Client: The target is TorD, a chaperone from Bowdeniella involved in maturing the molybdoenzyme TorA. Its sequence: MSEAAERDFAAIDAADITDRAIAWTVISAAFATTLNPQTLSALRDPHQLAEWPLKGPHFEAACHELGMSAALAATDETESELRLAHQRLMSGPGPVDPSPWESVHRSREGLVFDEETRQVRAAYREFGLQSKLLMKVPEDHVAIEAEFLAYLLSEALECIDRGESAQRFLAAYGAFLAEHAGQWLPRYFARFSETATTHYHRGIAGLGAQTIAAAAL

The starting nanobody: QVQLQESGGGLVQAGGSLRLSCAASGGNVRGLTFAWFRQAPGKAREFAAGISPFGGTPDYEDSVKGRFTISRDNAKNTMYLQMNSLKPEDTAVYYCAATYHWGLFLPPPASPYRYWGKGTQVTVSS

Structure prediction before any mutation:
């Protein structure tokens, strides 16, 4: 049985909304198709990583891996080496395992650009959003879904700042978690960690796992 | 509601330095992305520098890279712009701006910066 606070959006602490908005924004950058050098630098800085907003066992595991990556930054895990590893995990060449698209995980035939792609596009359009990677990357990509979750929380914070109801945005956040992100991201981050060959990528998989595990408000 | 107040503008000789401050109050300041925009006389307002809430990731317009440094102090709810090696071309009104939005893929249909200060004048004499 849910606690009343978990179902009463008016009682949700703005700090909890902020924590999750920050986390989803960073996850979006970390799982973008190309390695984000600013994200790499921040996550390998122990001072910055200590400020990660969502703690727990996946975060602790991620800290260990990211610390190992930082120790190897001048040798085995240079930015150049991590760009190559990132490309293999996110783009290819060859099949990408795990697939970064929701539809591949949920389709019986493993097809990209399926019903889930159309559903997330419709969800984005409900809020006047269109992916700037349209025609290049299907909209059910992990990075795009993560950014949409962050967007909804950011709009909720703006409502709260104006003394207005955040109900529409928080309800949409919960619905998108239930209908889309929650249906595949736990498995995606677990598999990503298994297939990653670098400490950095096991680290961001752990941050992803912590974020989806703590996502519900 | 989020309110932003700039300070630190003034008159400085070319080659000199100034430090602008932007004090933020109201709202959930820790979650804000901050930026400095500037507007030179007779010109459109342009982005100069921005900084994200996590990692303090700075972004700079090309003409200020290497000369300007943006930073934030979350304990003081204040964002800073350190301006070094100033040129007459840097003469402008500098505006602090903020948004809860930081994204790469789903830009909103309008400018994301919804909170603005009133601006502070920077004048660089030759």
């Amino acid at each position: 049985m849910s606690e009343a606070a978990e179902r009463d959006f008016a009682a949700i602490d703005a700090a909890d909304i902020t924590d999750r908005a920050i986390a989803w924004t960073v996850i979006s950058a970390a799982f973008a198709t190309t390695l984000n050098p600013q994200t790499l630098s921040a996550l390998r800085d122990p001072h910055q990583l200590a400020e990660w907003p969502l703690k727990g066992p996946h975060f602790e595991a991620a800290c260990h891996e990211l610390g190992m990556s930082a120790a190897l930054a001048a040798t085995d895990e240079t930015e150049s080496e991590l760009r190559l590893a990132h490309q293999r995990l996110m783009s290819g060449p060859g099949p990408v395992d795990p697939s970064p698209w929701e539809s591949v995980h949920r389709s019986r035939e493993g097809l990209v650009f399926d019903e889930e792609t159309r559903q997330v596009r419709a969800a984005y359009r409900e809020f006047g959003l269109q992916s700037k990677l349209l025609m290049k990357v299907p909209e059910d990509h992990v990075a795009i879904e993560a950014e949409f979750l962050a967007y909804l929380l950011s709009e909720a914070l703006e409502c709260i700042d104006r003394g207005e109801s955040a109900q529409r945005f928080l309800a949409a956040y919960g619905a998108f978690l239930a209908e889309h992100a929650g249906q595949w991201l736990p498995r995606y981050f677990a598999r990503f960690s298994e297939t990653a060959t670098t400490h950095y990528h096991r680290g961001i998989a752990g941050l992803g796992a912590q974020t989806i595990a703590a996502a519900a408000l | 509601q989020v309110q932003l107040q700039e300070s630190g503008g003034g008159l400085v000789q070319a080659g000199g330095s100034l430090r602008l401050s932007c004090a933020a109050s109201g709202g959930n300041v820790r979650g804000l992305t901050f930026a400095w925009f500037r507007q030179a006389p007779g010109k459109a307002r342009e982005f100069a520098a921005g900084i994200s809430p996590f990692g303090g990731t700075p972004d700079y317009e090309d003409s200020v890279k290497g000369r300007f440094t943006i930073s934030r102090d979350n304990a003081k709810n204040t964002m800073y712009l350190q301006m070094n090696s100033l040129k007459p071309e840097d003469t402008a009104v500098y505006y602090c701006a903020a948004t809860y939005h930081w994204g790469l893929f789903l830009p909103p249909p309008a400018s994301p910066y919804r909170y603005w200060g009133k601006g502070t004048q920077v004048t660089v004499s030759s």

How does it sit?

Consultant: Every structure and outcome here is computed, and none is measured. Residues are numbered sequentially along each chain, without an antibody scheme. The binder meets a largely helical surface. In CDR1, Arg30 forms a salt bridge with target Asp19. In CDR2, Phe54 rests against target Ile22, Val26, Leu43, Gln48 and Trp52. In CDR3, Tyr100 and His101 lie along the target helix spanning Tyr151 to Asp161, while Leu104, Phe105 and Leu106 gather around target Glu147.

Client: What does Tyr100→His do in the binder?

Consultant: The modelled interaction gets much weaker. Tyrosine lies against target Ser154, Leu157, Glu158 and Asp161, hydrogen bonding to Asp161 and, through a backbone bond, to Ser154. Histidine only touches Ser154, and binder Leu104 loses its bond to target Lys132. The smaller ring probably cannot span this stretch of helix.

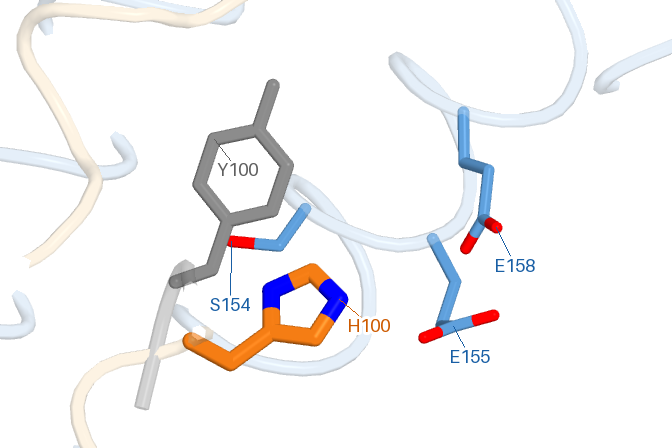
Tyr100→His near target Ser154, Glu155 and Glu158, with the old side chain gray, the new one orange and target residues blue. In every panel, a dashed line is a polar contact in that particular model; the text goes by what most predictions agree on, which may be fewer bonds.

Client: And Pro109→Ser?

Consultant: Predicted binding is about the same. Proline only grazes target Gly128 and Leu129, and serine makes no lasting contact. Binder Phe105 loses some contacts, including its backbone bond to target Lys132, without evident cost.

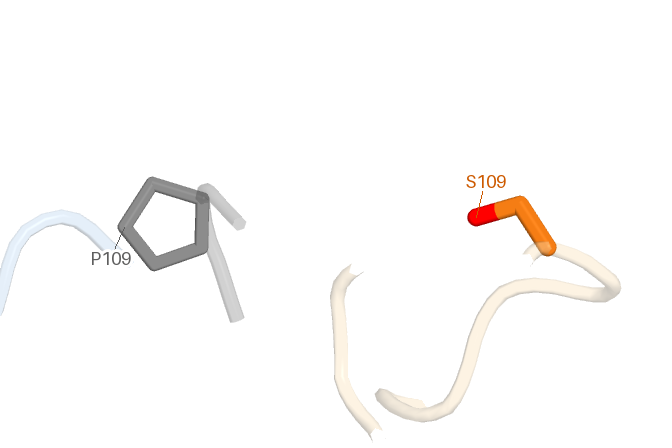
Pro109→Ser, with no target residue close enough to draw.

Client: What about Tyr100→Asp?

Consultant: This mutant is far inferior by the score. Its pose is too uncertain for any new contacts to be trusted. Plausibly, it suffers both from losing the ring and from bringing negative charge toward target Glu158 and Asp161.

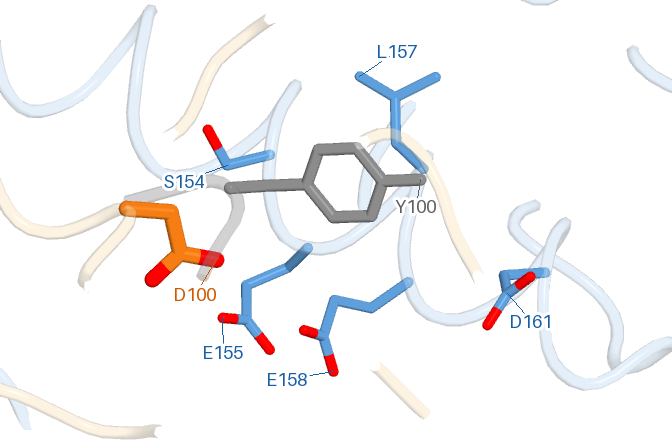
Tyr100→Asp with target Ser154, Glu155, Leu157, Glu158 and Asp161.

Client: How does Leu104→Ile fare?

Consultant: The modelled interaction is essentially unchanged. Isoleucine gives up leucine's contact with target Ala29 but keeps the backbone hydrogen bonds to Lys132 and Glu147. Those may matter more than the side chain's exact branching.

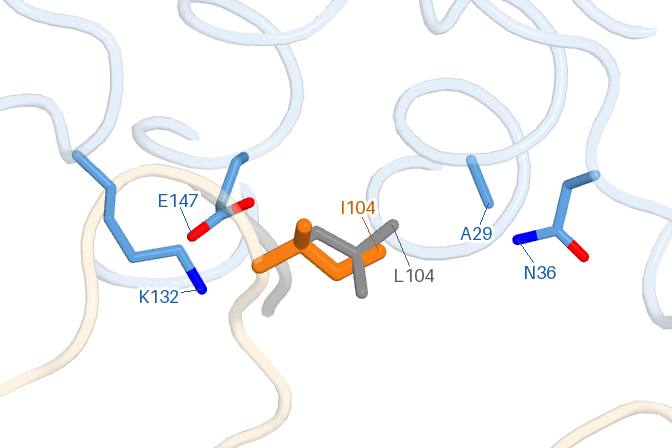
Leu104→Ile with target Ala29, Asn36, Lys132 and Glu147.

Client: Suppose we make His101→Pro.

Consultant: That is predicted to weaken binding. Histidine sits against target Tyr151, Ser154 and Glu155 and hydrogen bonds to Glu155. Proline instead touches Thr25 and has a backbone bond with Ser154. Binder Tyr100, Trp102 and Leu104 also lose contacts, suggesting that proline's constrained backbone disturbs the loop.

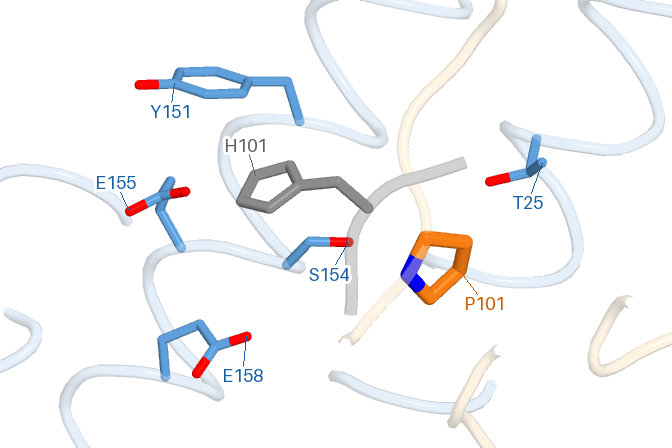
His101→Pro with target Thr25, Tyr151, Ser154, Glu155 and Glu158.

Client: What happens with Pro108→Phe?

Consultant: The prediction hardly moves. Proline merely brushes target Leu129, the larger phenylalanine finds no stable partner, and binder Leu106 loses its contact with Leu129. The working design is still the starting sequence.

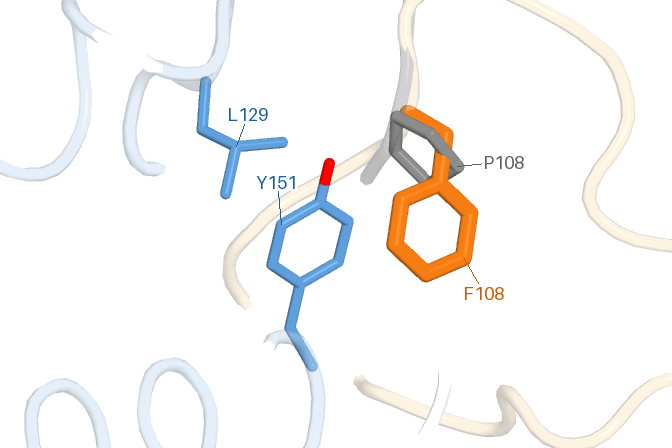
Pro108→Phe with target Leu129 and Tyr151.

Client: And Gly56→Ile, in CDR2?

Consultant: It is predicted to strengthen binding, and joins the working design. Glycine, lacking a side chain, scarcely reaches target Gln48. Isoleucine settles against Val26, Thr39 and Ala42, and binder Phe54 gains a backbone hydrogen bond to Gln48. The likely benefit is covering a mostly nonpolar patch that glycine leaves open.

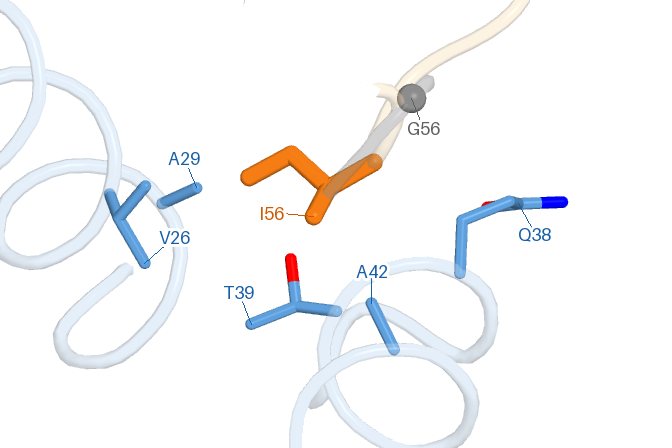
Gly56→Ile with target Val26, Ala29, Gln38, Thr39 and Ala42.

Client: On that background, what does Leu106→Asn do?

Consultant: The replacement is computed to be unfavorable. Leucine nestles among target Tyr124, Leu129, Ser131, Ile144, Glu147 and Phe148, with a backbone bond to Glu147. Asparagine only skims Leu129 and Gln130, and neighboring binder Phe105 loses contacts too. A polar amide is of similar size but presumably suits this greasy pocket poorly.

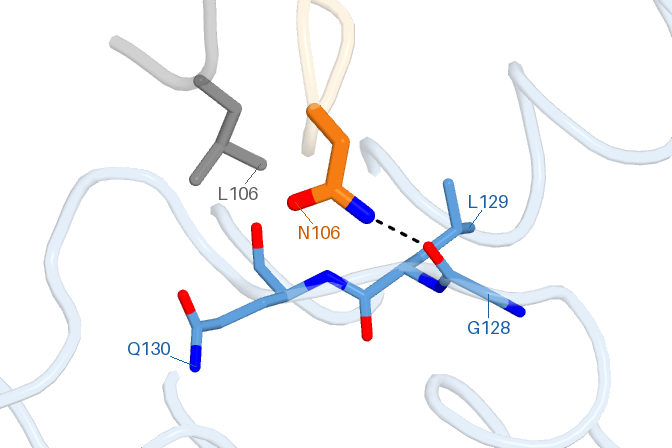
Leu106→Asn with target Gly128, Leu129 and Gln130.

Client: What about Phe105→Trp?

Consultant: It comes out level with the working design by the score. Tryptophan loses target Ala32 but keeps phenylalanine's packing against Leu133, Ala143, Ile144 and Glu147, along with the backbone bonds to Lys132 and Glu147. The site seems to accommodate either aromatic.

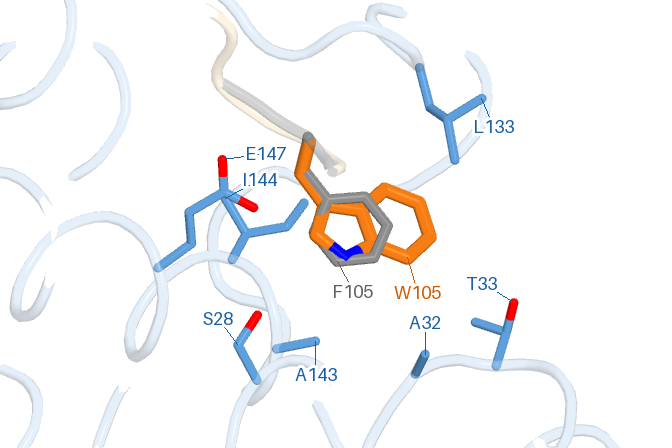
Phe105→Trp with target Ser28, Ala32, Thr33, Leu133, Ala143, Ile144 and Glu147.

Client: And Ile56→Val?

Consultant: Little changes in predicted binding, so isoleucine stays. Valine, one carbon smaller, still touches target Val26 and Thr39. It loses Ala42 but adds a bond between its backbone and that of Thr39. Either branched hydrophobic residue appears to cover enough of the patch.

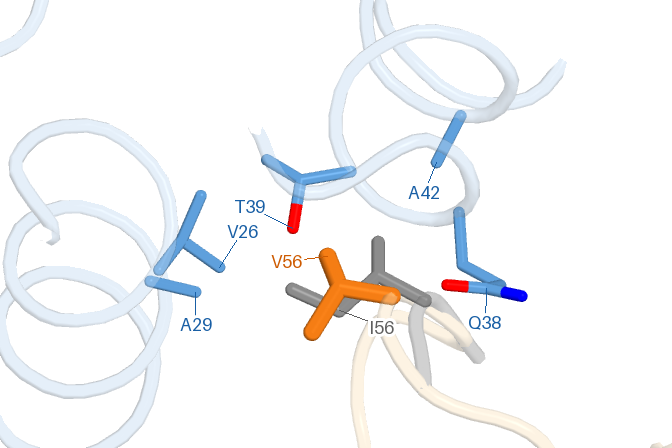
Ile56→Val with target Val26, Ala29, Gln38, Thr39 and Ala42.

Client: How does Phe54→Glu fare?

Consultant: The modelled interaction gets weaker. In the working design, phenylalanine contacts target Ile22, Val26, Ala42, Leu43, Gln48, Glu51 and Trp52, with a backbone bond to Gln48. Glutamate retains only Ile22. A carboxylate is costly to strip of water, and probably also sits badly near Glu51.

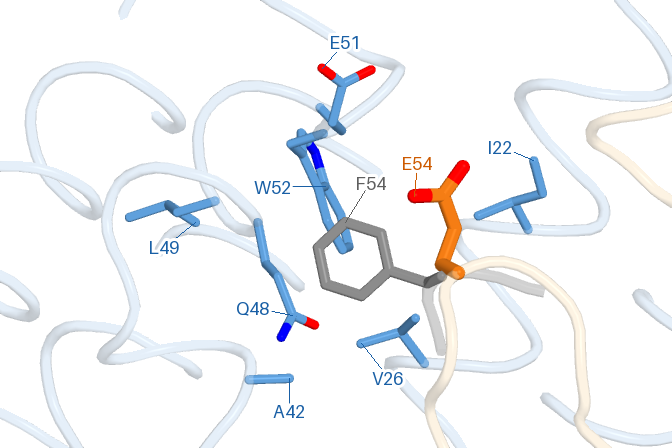
Phe54→Glu with target Ile22, Val26, Ala42, Gln48, Leu49, Glu51 and Trp52.

Client: What does Tyr100→Asn give?

Consultant: A mutant that is inferior by the score. Asparagine keeps the contacts with target Ser154 and hydrogen bonds to Glu158, but loses Leu157 and Asp161. Binder Asn28 also slips off target Ala14. Together with histidine and aspartate, this suggests that polarity cannot substitute for tyrosine's reach and broad ring.

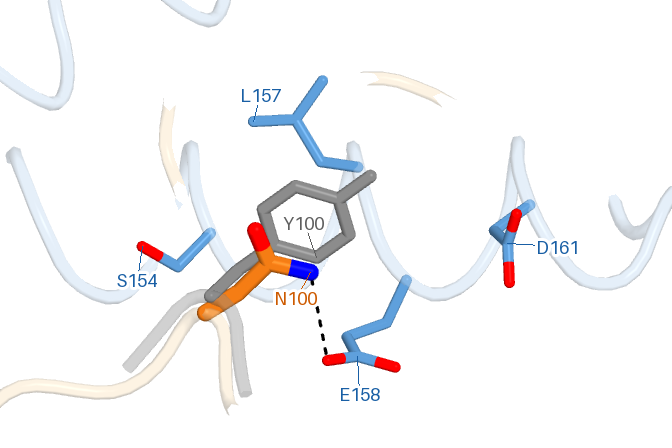
Tyr100→Asn with target Ser154, Leu157, Glu158 and Asp161.

Client: And Asn28→Ser, in CDR1?

Consultant: The computed effect is neutral. Asparagine touches target Ala14 and Thr18, whereas serine leaves Ala14 and hydrogen bonds to Thr18. Either small polar residue seems adequate here.

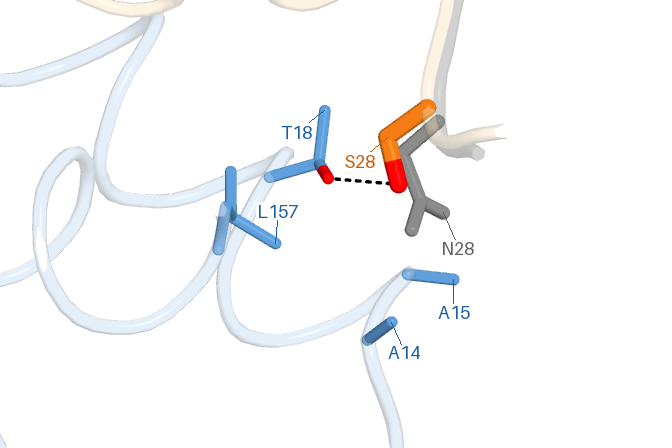
Asn28→Ser with target Ala14, Ala15, Thr18 and Leu157.

Client: What about Arg30→Asn?

Consultant: Predicted binding stays much as it is. Arginine lies against target Thr18 and Ile22 and forms the salt bridge with Asp19. Asparagine loses the bridge and hardly reaches the other residues. The contacts don't explain this tolerance, though surface salt bridges often contribute little because water competes for the charges.

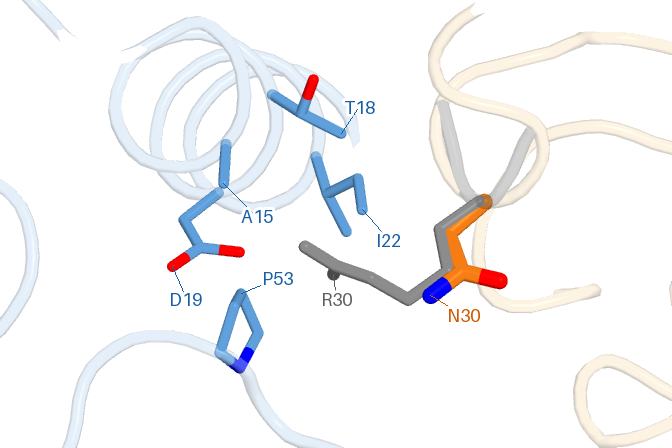
Arg30→Asn with target Ala15, Thr18, Asp19, Ile22 and Pro53.

Client: What happens with Pro58→Thr?

Consultant: The modelled interaction gets stronger, and the working design takes this replacement. Both residues touch target Gln38, so the differences lie nearby. Binder Gly55 gains a backbone bond to Gln38, and Ile56 gains a backbone bond to target Thr39 and contact with Ala29, while Phe54 loses target Leu43. Removing proline's constraint may let CDR2 settle more closely.

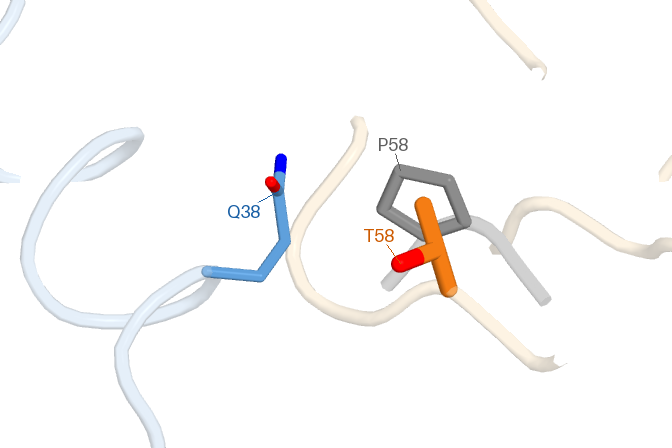
Pro58→Thr with target Gln38.

Client: Which design is best overall?

Consultant: The one carrying Gly56→Ile/Pro58→Thr. It is far superior to the start by the score, and its interface is predicted with confidence. Its sequence: QVQLQESGGGLVQAGGSLRLSCAASGGNVRGLTFAWFRQAPGKAREFAAGISPFGITTDYEDSVKGRFTISRDNAKNTMYLQMNSLKPEDTAVYYCAATYHWGLFLPPPASPYRYWGKGTQVTVSS

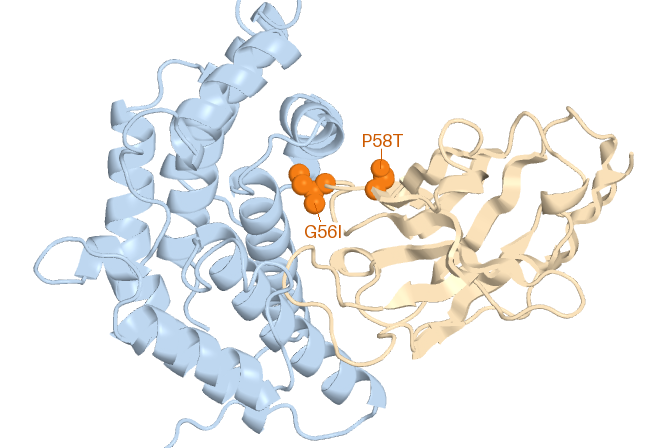
The final complex, with the target pale blue, the binder pale orange and side chains that differ from the start as orange spheres.

Client: So what does this target want from a binder?

Consultant: The predictions favor hydrophobic packing supported by hydrogen bonds. In the binder's CDR3, they favor Tyr100 reaching to target Asp161, His101 bonding to target Glu155, and Leu106 filling the pocket by target Ile144 and Phe148. Position 105 accepts phenylalanine or tryptophan, and 104 leucine or isoleucine, with backbone bonds to target Lys132 and Glu147 preserved.

In CDR2, they favor Phe54 against target Ile22 and Trp52, isoleucine or valine at 56 against target Val26 and Thr39, and threonine over proline at 58. Binder positions 28, 30, 108 and 109 tolerate the replacements tried, with no computed gain.

The predictions argue against shorter polar residues at 100, proline at 101, asparagine at 106, and acidic side chains at 54 or 100, where the target already carries negative charge nearby.